Biochemist: The target is a sigma-70 family RNA polymerase sigma factor from Negativicutes.

Target sequence: MYHNDYIDAVKEYLLRYREFSQYVANVKADIEDCEAMLKQDAAPTASTLSPTGGCNGSEKVSQEERIYMQRESLQKKITKYQAELQQIEPLIKRLDRSMESLASINETDALILRDRYMDGVSWENTARHTCCSVGFCRKRAREALQTLARMMFGPDAIPFQTSLIFFKKS

Starting binder sequence: SVAELLKRMLAELQAAVARVARTNRRPDLEEAQRLGEAYIQVANANPEYVLAQFGIFLIERATRLFEERQERRRQ

Here is the predicted structure of the unmutated complex.
């Protein structure tokens, strides 16, 4: 097959791995910040109700309304960020585990994929780094991508010869 | 079951992406996008079964295939 959706996805995930990883870390930090802000406002009856002695009921209501809107806004942010994590974080975690497993099977394969597809290192320099020929590196990379695709998407991810398993009922 | 639903939705989505590559028609791109969004919604609710990011990848793939062919036709 000229292309395989799963192989092409794996290549893109490797390429964007550092971007996705950093985004996940940033979103988690933002959630922690939102949660910390909610904790600071967790006692609105104590800190937002100054000593009452005034007849400014409308001003007090306006202040309580502002606090309510702020808390609702923070909650919406947390919910949205959590939804984004559910979309991306499983990918990053599975890719991490899959690359670690690949390295335990064949460390050279993992180094080739990291150099070539994560870091954009040329085939010549990848071969030099792994002490292999360019031809060998290209062959190993193709095999390693197939292995990684199976780890990421299941044994049926590879073209027609093995994809019949993908469509079988359990 | 959720797993069977996701398999069918993914197969339909992948077929729609292949159709965009073959036909380069905007209605086909819009169909792939619609199917992809539906798949992502179900996938996000069921992260233990599939990676929702794969649905995003497929939508982006359909869009790139469509736009690249449009660019060549403008030459």
């Amino acid at each position: 097959m000229y292309h395989n959706d799963y192989i092409d996805a794996v290549k893109e995930y490797l390429l964007r791995y550092r971007e996705f990883s950093q985004y996940v870390a940033n979103v988690k930090a933002d959630i922690e910040d939102c949660e910390a802000m909610l904790k600071q406002d967790a006692a609105p009856t104590a800190s937002t109700l100054s000593p009452t002695g005034g007849c400014n009921g409308s001003e007090k209501v306006s202040q309580e309304e502002r606090i309510y809107m702020q808390r609702e806004s923070l909650q919406k942010k947390i919910t949205k960020y959590q939804a984004e994590l559910q979309q991306i974080e499983p990918l990053i975690k599975r890719l991490d585990r899959s690359m670690e497993s690949l390295a335990s099977i064949n460390e050279t394969d993992a180094l080739i994929l990291r150099d070539r597809y994560m870091d954009g290192v040329s085939w010549e320099n990848t071969a030099r780094h792994t002490c292999c020929s360019v031809g060998f590196c290209r062959k190993r990379a193709r095999e390693a991508l197939q292995t990684l695709a199976r780890m990421m998407f299941g044994p049926d991810a590879i073209p027609f010869q093995t994809s019949l398993i993908f469509f079988k009922k359990s | 079951s959720v797993a069977e639903l996701l398999k069918r939705m993914l197969a339909e989505l992948q077929a729609a992406v292949a159709r965009v590559a073959r036909t380069n028609r905007r209605p086909d791109l819009e169909e792939a996008q619609r199917l992809g969004e539906a798949y992502i919604q179900v996938a996000n609710a069921n992260p233990e079964y599939v990676l929702a990011q794969f649905g995003i990848f497929l939508i982006e793939r359909a869009t790139r295939l469509f736009e690249e062919r449009q660019e060549r036709r403008r030459q």

Structural biologist: None of these binders has been made or tested, so the structures and outcomes alike are predictions.

Biochemist: The first round changes binder Gln53 to Val, in helix 3. What happens?

Structural biologist: It scores far below the starting design. Gln53 makes a backbone hydrogen bond with target Tyr13 and rests against target Leu91, whereas the valine variant has no reliable predicted placement. A short, branched side chain may lack the reach for this spot, and it suits a helix less well.

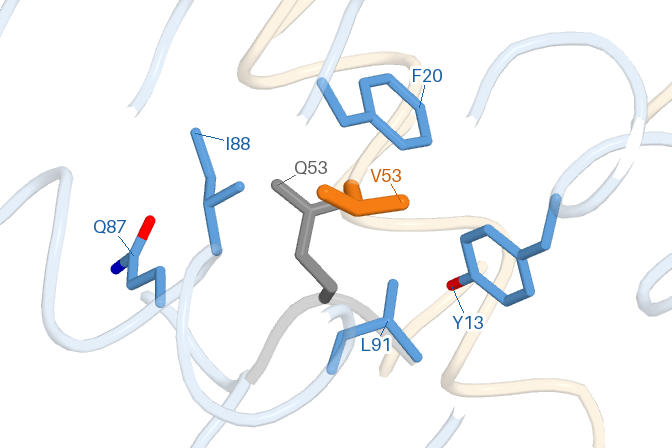
Binder Gln53 to Val, with the old side chain in gray, the new one in orange and target residues, including Tyr13, Gln87 and Leu91, in blue. Dashes in these pictures mark polar contacts in a single prediction; the description keeps to bonds found in a majority of the models.

Biochemist: What about its neighbor, Phe54 to Ser?

Structural biologist: That is predicted to be very damaging. The Phe54 ring lies against target Asp5, Tyr6, Ala9 and Phe153, and there is a backbone hydrogen bond with target Tyr13. With serine, no dependable complex emerges, probably because a small polar group cannot cover that patch.

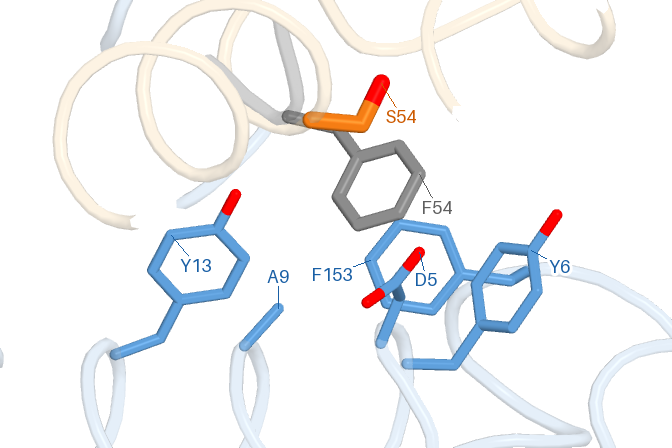
Binder Phe54 to Ser, with target Asp5, Tyr6, Ala9 and Phe153.

Biochemist: And Phe54 to Tyr?

Structural biologist: This also scores far below the start, and the binder's position becomes uncertain. Tyrosine keeps the ring and adds only a hydroxyl, so being aromatic is not enough. The site may have no room for that group, or no hydrogen-bond partner to make up for burying it.

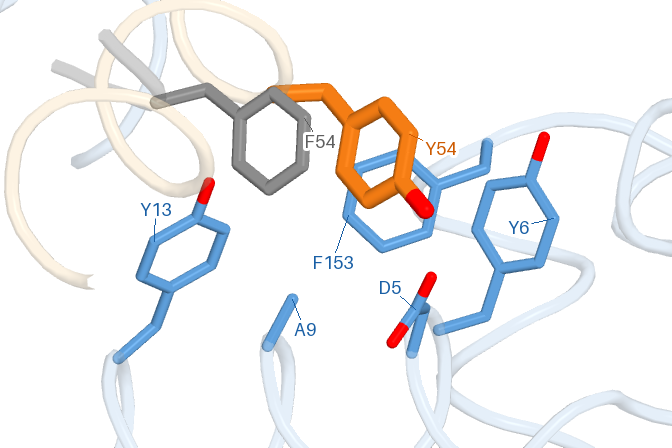
Binder Phe54 to Tyr, among target Tyr6, Ala9, Tyr13 and Phe153.

Biochemist: How does Phe54 to His fare?

Structural biologist: It is expected to hurt badly, and again leaves no trustworthy interface. Histidine is flat like phenylalanine, but smaller and more polar. Together, the three replacements suggest that the patch around target Tyr6 and Phe153 prefers a closely fitting nonpolar ring.

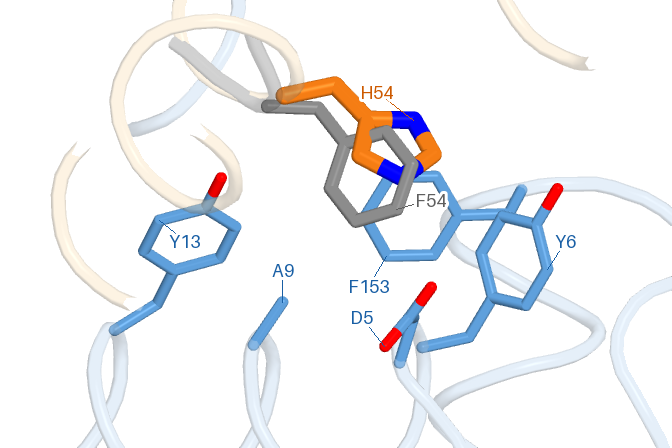
Binder Phe54 to His, beside target Tyr6, Ala9 and Phe153.

Biochemist: Farther along helix 3, what does Arg61 to Lys do?

Structural biologist: It scores above the start and becomes the running best. Arg61 forms salt bridges with target Asp5 and Asp8 and also leans on Asp8. Lysine keeps the bridges without that packing. Its compact charged tip may sit more easily between the carboxylates, though the contacts alone don't explain the gain.

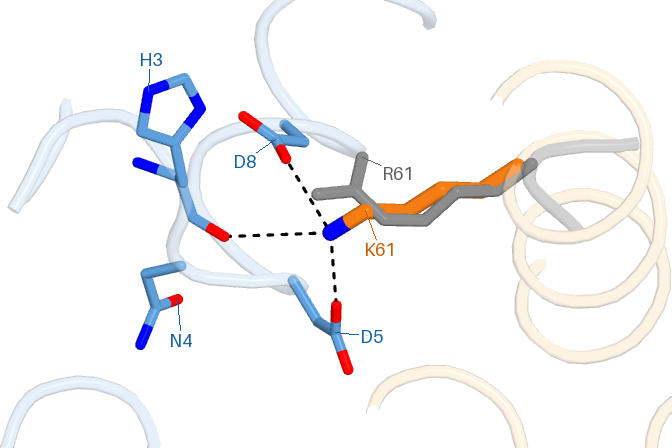
Binder Arg61 to Lys, with target His3, Asn4, Asp5 and Asp8.

Biochemist: With Lys61 in place, the next round combines Val20 to Leu, Tyr49 to Phe, Ile56 to Glu and Glu60 to Arg. What is the result?

Structural biologist: The combination is predicted to be advantageous, and all four substitutions carry forward. In helix 3, Glu60 sits near the like charge of target Glu12; arginine turns that into a salt bridge, although it is itself close to target Arg16. Tyr49 has no steady contact, while Phe49 settles against target Gln86 and Pro90. Ile56 only grazes target Gln87, and Glu56 makes no lasting contact. Neither residue at position 20, in helix 1, engages the target.

Nearby contacts shift too. Binder Val50 picks up target Leu91 and Arg94, binder Leu51 leaves target Pro90 and Leu91, and binder Gln53 trades its bond with target Tyr13 for one to the backbone of target Gln87. The charge reversal and new packing are plausible contributors, but no single substitution can take the credit.

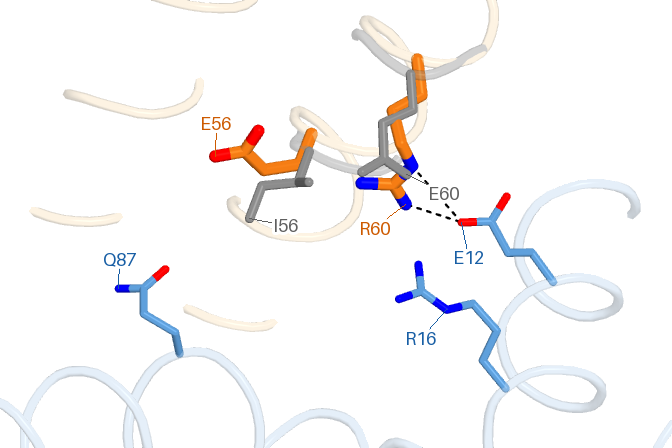
Binder Glu60 to Arg and Ile56 to Glu, with target Glu12, Arg16 and Gln87.

Biochemist: What about Gln14 to Arg, Phe49 to Tyr, Phe54 to Tyr and Gln70 to Glu together?

Structural biologist: They score far below the running best, with no credible bound arrangement. Before the change, Gln14 in helix 1 hydrogen bonds to target Asp5 and Tyr6, both phenylalanines lie against the target, and Gln70 in helix 3 has no regular partner. Tyr54 is very damaging alone in the starting design, so it is a likely culprit, though the others may add to the loss.

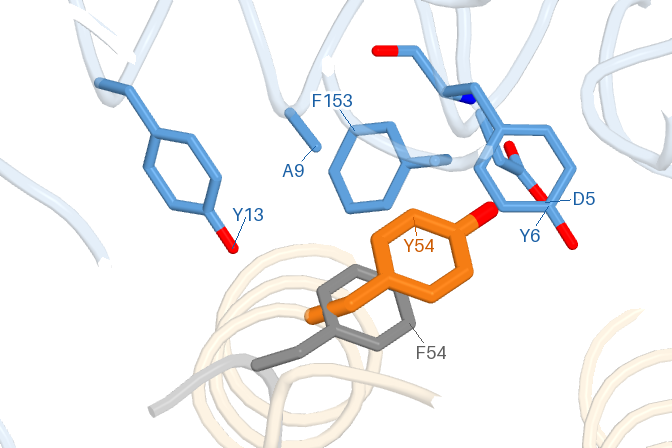
Binder Phe54 to Tyr, with target Asp5, Tyr6, Ala9 and Phe153.

Biochemist: And Leu20 to Val, restoring the starting residue?

Structural biologist: That is predicted to be helpful, and the variant is the new running best. Neither side chain contacts the target consistently, but binder Lys61 gains a hydrogen bond to the backbone of target His3. The effect seems indirect, perhaps through how the binder's helices fit together. It also suggests that the earlier combination improves despite Leu20.

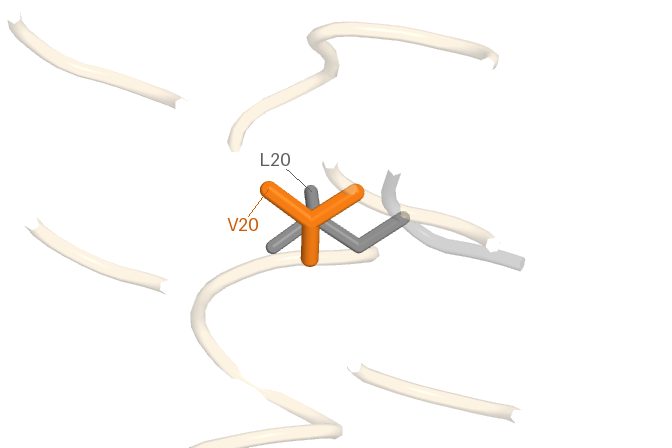
Binder Leu20 to Val, with no target residue near enough to show.

Biochemist: How does Lys61 to Tyr compare?

Structural biologist: It is predicted to be very harmful. Lys61 now touches target Tyr2, bonds to the His3 backbone and pairs with Asp5 and Asp8. The tyrosine variant cannot be placed with confidence, presumably because a bulky neutral ring offers those aspartates no countercharge.

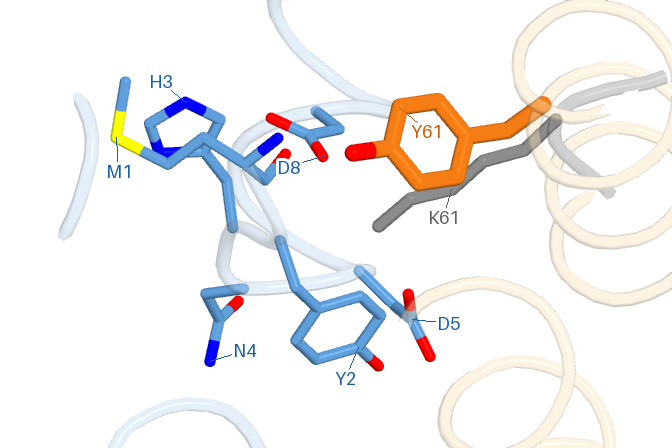
Binder Lys61 to Tyr, near target Tyr2, His3, Asp5 and Asp8.

Biochemist: Next come Ala18 to Asp, Glu31 to Tyr, Phe49 to Tyr and Arg60 to Lys. How do they do?

Structural biologist: This set scores far below the running best. In helix 1, Asp18 loses the contact that alanine makes with target Tyr2, and in helix 3, Tyr49 gives up target Gln86 and Pro90. Lys60 preserves the salt bridge to target Glu12, and position 31, in helix 2, stays out of the interface.

Binder Lys7 gains a salt bridge to target Asp156, but binder Gln14 loses its packing against target Tyr6, Val50 its contact with target Pro90, and Lys61 its bond to target His3. Added polarity at positions 18 and 49 may be responsible, but the effects cannot be separated.

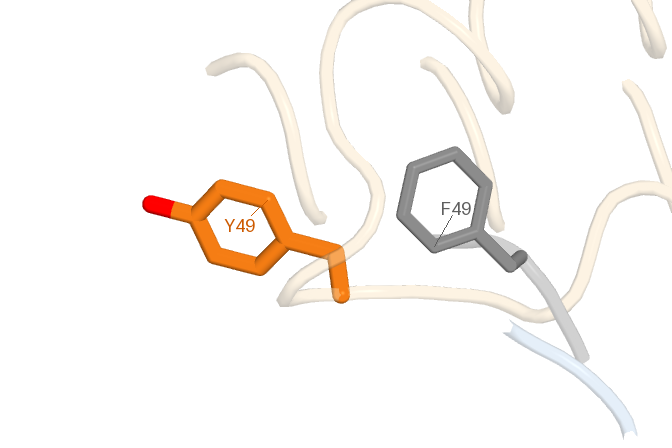
Binder Phe49 to Tyr, with no target residue within drawing range.

Biochemist: What does Phe57 to Ser do?

Structural biologist: It is expected to hurt greatly. From helix 3, Phe57 spreads over target Asp8, Ala9 and Glu12, and with serine no convincing complex appears. The ring probably covers the alanine and the carbon portions of the acidic side chains, a surface that serine cannot span.

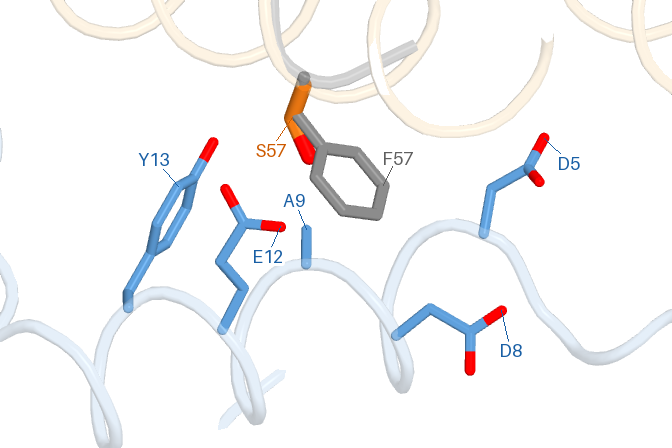
Binder Phe57 to Ser, facing target Asp8, Ala9 and Glu12.

Biochemist: And Gln14 to Asp?

Structural biologist: The substitution is predicted to be severely damaging. Gln14 hydrogen bonds to target Asp5 and Tyr6 and nestles against Tyr6, while the aspartate variant has no well-defined position. Aspartate is shorter, lacks the amide donor and would bring a negative charge toward target Asp5; any of these could matter.

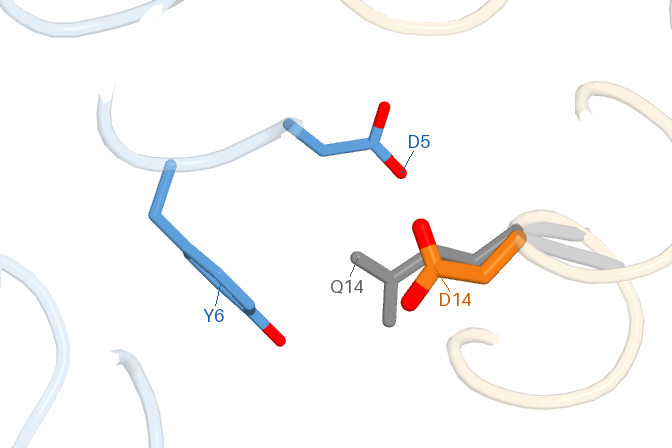
Binder Gln14 to Asp, beside target Asp5 and Tyr6.

Biochemist: What happens with Gln14 to Trp, Ala18 to Tyr, Phe54 to Val and Leu58 to Tyr?

Structural biologist: That variant scores far below the running best, and its contacts cannot be read reliably. All four original residues meet the target's N-terminal region, including Ala18 at target Tyr2 and Leu58, in helix 3, at target Asp5. Three larger rings may crowd this surface while valine underfills the Phe54 site, but the blame cannot be divided.

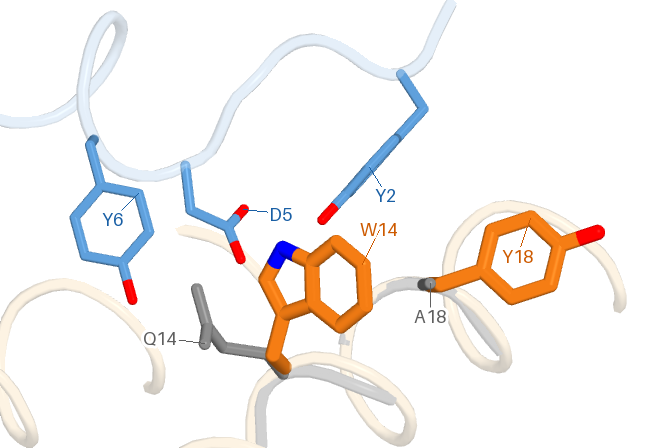
Binder Gln14 to Trp and Ala18 to Tyr, with target Tyr2, Asp5 and Tyr6.

Biochemist: And Ala18 to Val, Phe49 to Asn, Gln53 to Tyr and Lys61 to Tyr?

Structural biologist: Together they are predicted to be very harmful, leaving the docking unresolved. They disturb both ends of the interface: Ala18 and Lys61 meet target Tyr2, while Phe49 and Gln53 meet the target helix bearing Gln86, Gln87, Pro90 and Leu91. Tyr61 alone already scores far lower and could be enough to explain this.

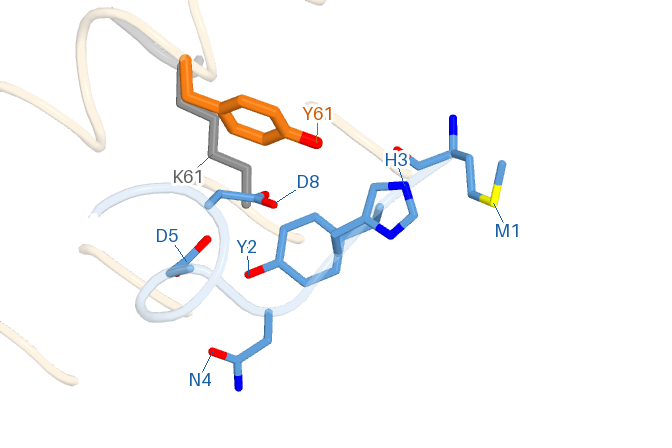
Binder Lys61 to Tyr, with target Tyr2, His3, Asp5 and Asp8.

Biochemist: What about Gln53 to Tyr by itself?

Structural biologist: It too scores far below the running best. Glutamine bonds to the backbone of target Gln87 and lies against Gln87 and Leu91. Tyrosine keeps Leu91 and reaches target Phe20 and Ile88, but loses the hydrogen bond. Binder Asn44 also loses its bond to target Gln87, and binder Gln14 parts from target Tyr6. The ring may nudge the whole binder out of register, costing more than its new packing returns.

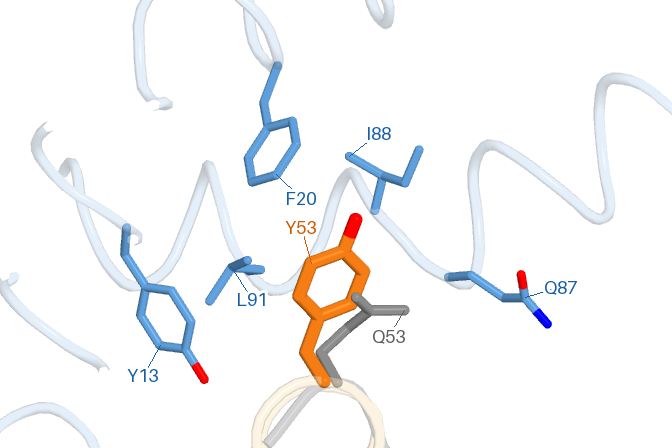
Binder Gln53 to Tyr, among target Phe20, Gln87, Ile88 and Leu91.

Biochemist: How does Lys61 to His fare?

Structural biologist: It is expected to hurt a great deal, and no secure placement is found. Histidine is shorter than lysine and mostly uncharged at neutral pH, so it probably cannot sustain the salt bridges to target Asp5 and Asp8. That fits the other variants here: arginine and lysine support a modelled interface, while tyrosine does not.

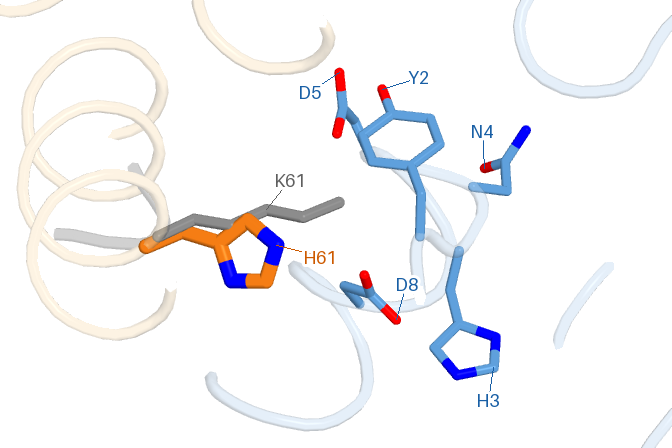
Binder Lys61 to His, near target Tyr2, His3, Asp5 and Asp8.

Biochemist: Which design is best overall?

Structural biologist: The one from the Leu20 to Val round, which scores far above the start. Its net substitutions are Tyr49 to Phe, Ile56 to Glu, Glu60 to Arg and Arg61 to Lys.

Its sequence: SVAELLKRMLAELQAAVARVARTNRRPDLEEAQRLGEAYIQVANANPEFVLAQFGEFLIRKATRLFEERQERRRQ

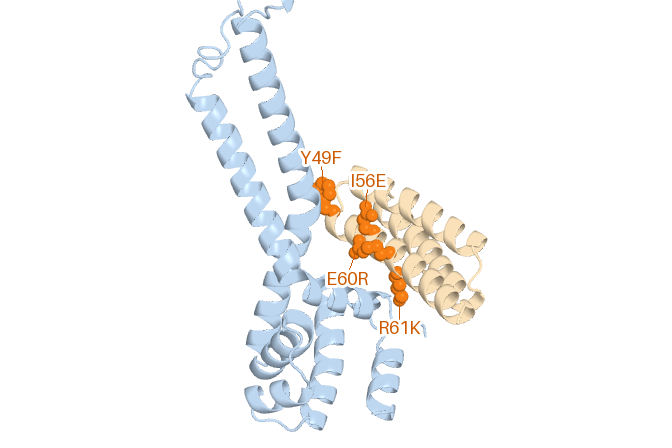
The whole complex, with the target in pale blue, the binder in pale orange and the side chains that differ from the start as orange spheres.

Biochemist: So what does this target want from a binder?

Structural biologist: The predictions favor an interface carried mainly by binder helix 3. Phe54 and Phe57 supply nonpolar rings around target Ala9, Gln53 reaches the backbone of target Gln87, and a positive side chain at 61, preferably lysine, meets target Asp5 and Asp8. From helix 1, Gln14 offers a neutral amide to target Asp5 and Tyr6. Arg60 opposite target Glu12, Phe49 against target Pro90 and a small Ala18 beside target Tyr2 also look favorable, though their support comes only from combined substitutions.

They disfavor polar groups at binder position 54, even one added hydroxyl, as well as serine at 57, aspartate at 14, valine or tyrosine at 53 and neutral rings at 61. Even outside the interface, at position 20, they prefer valine to the larger leucine.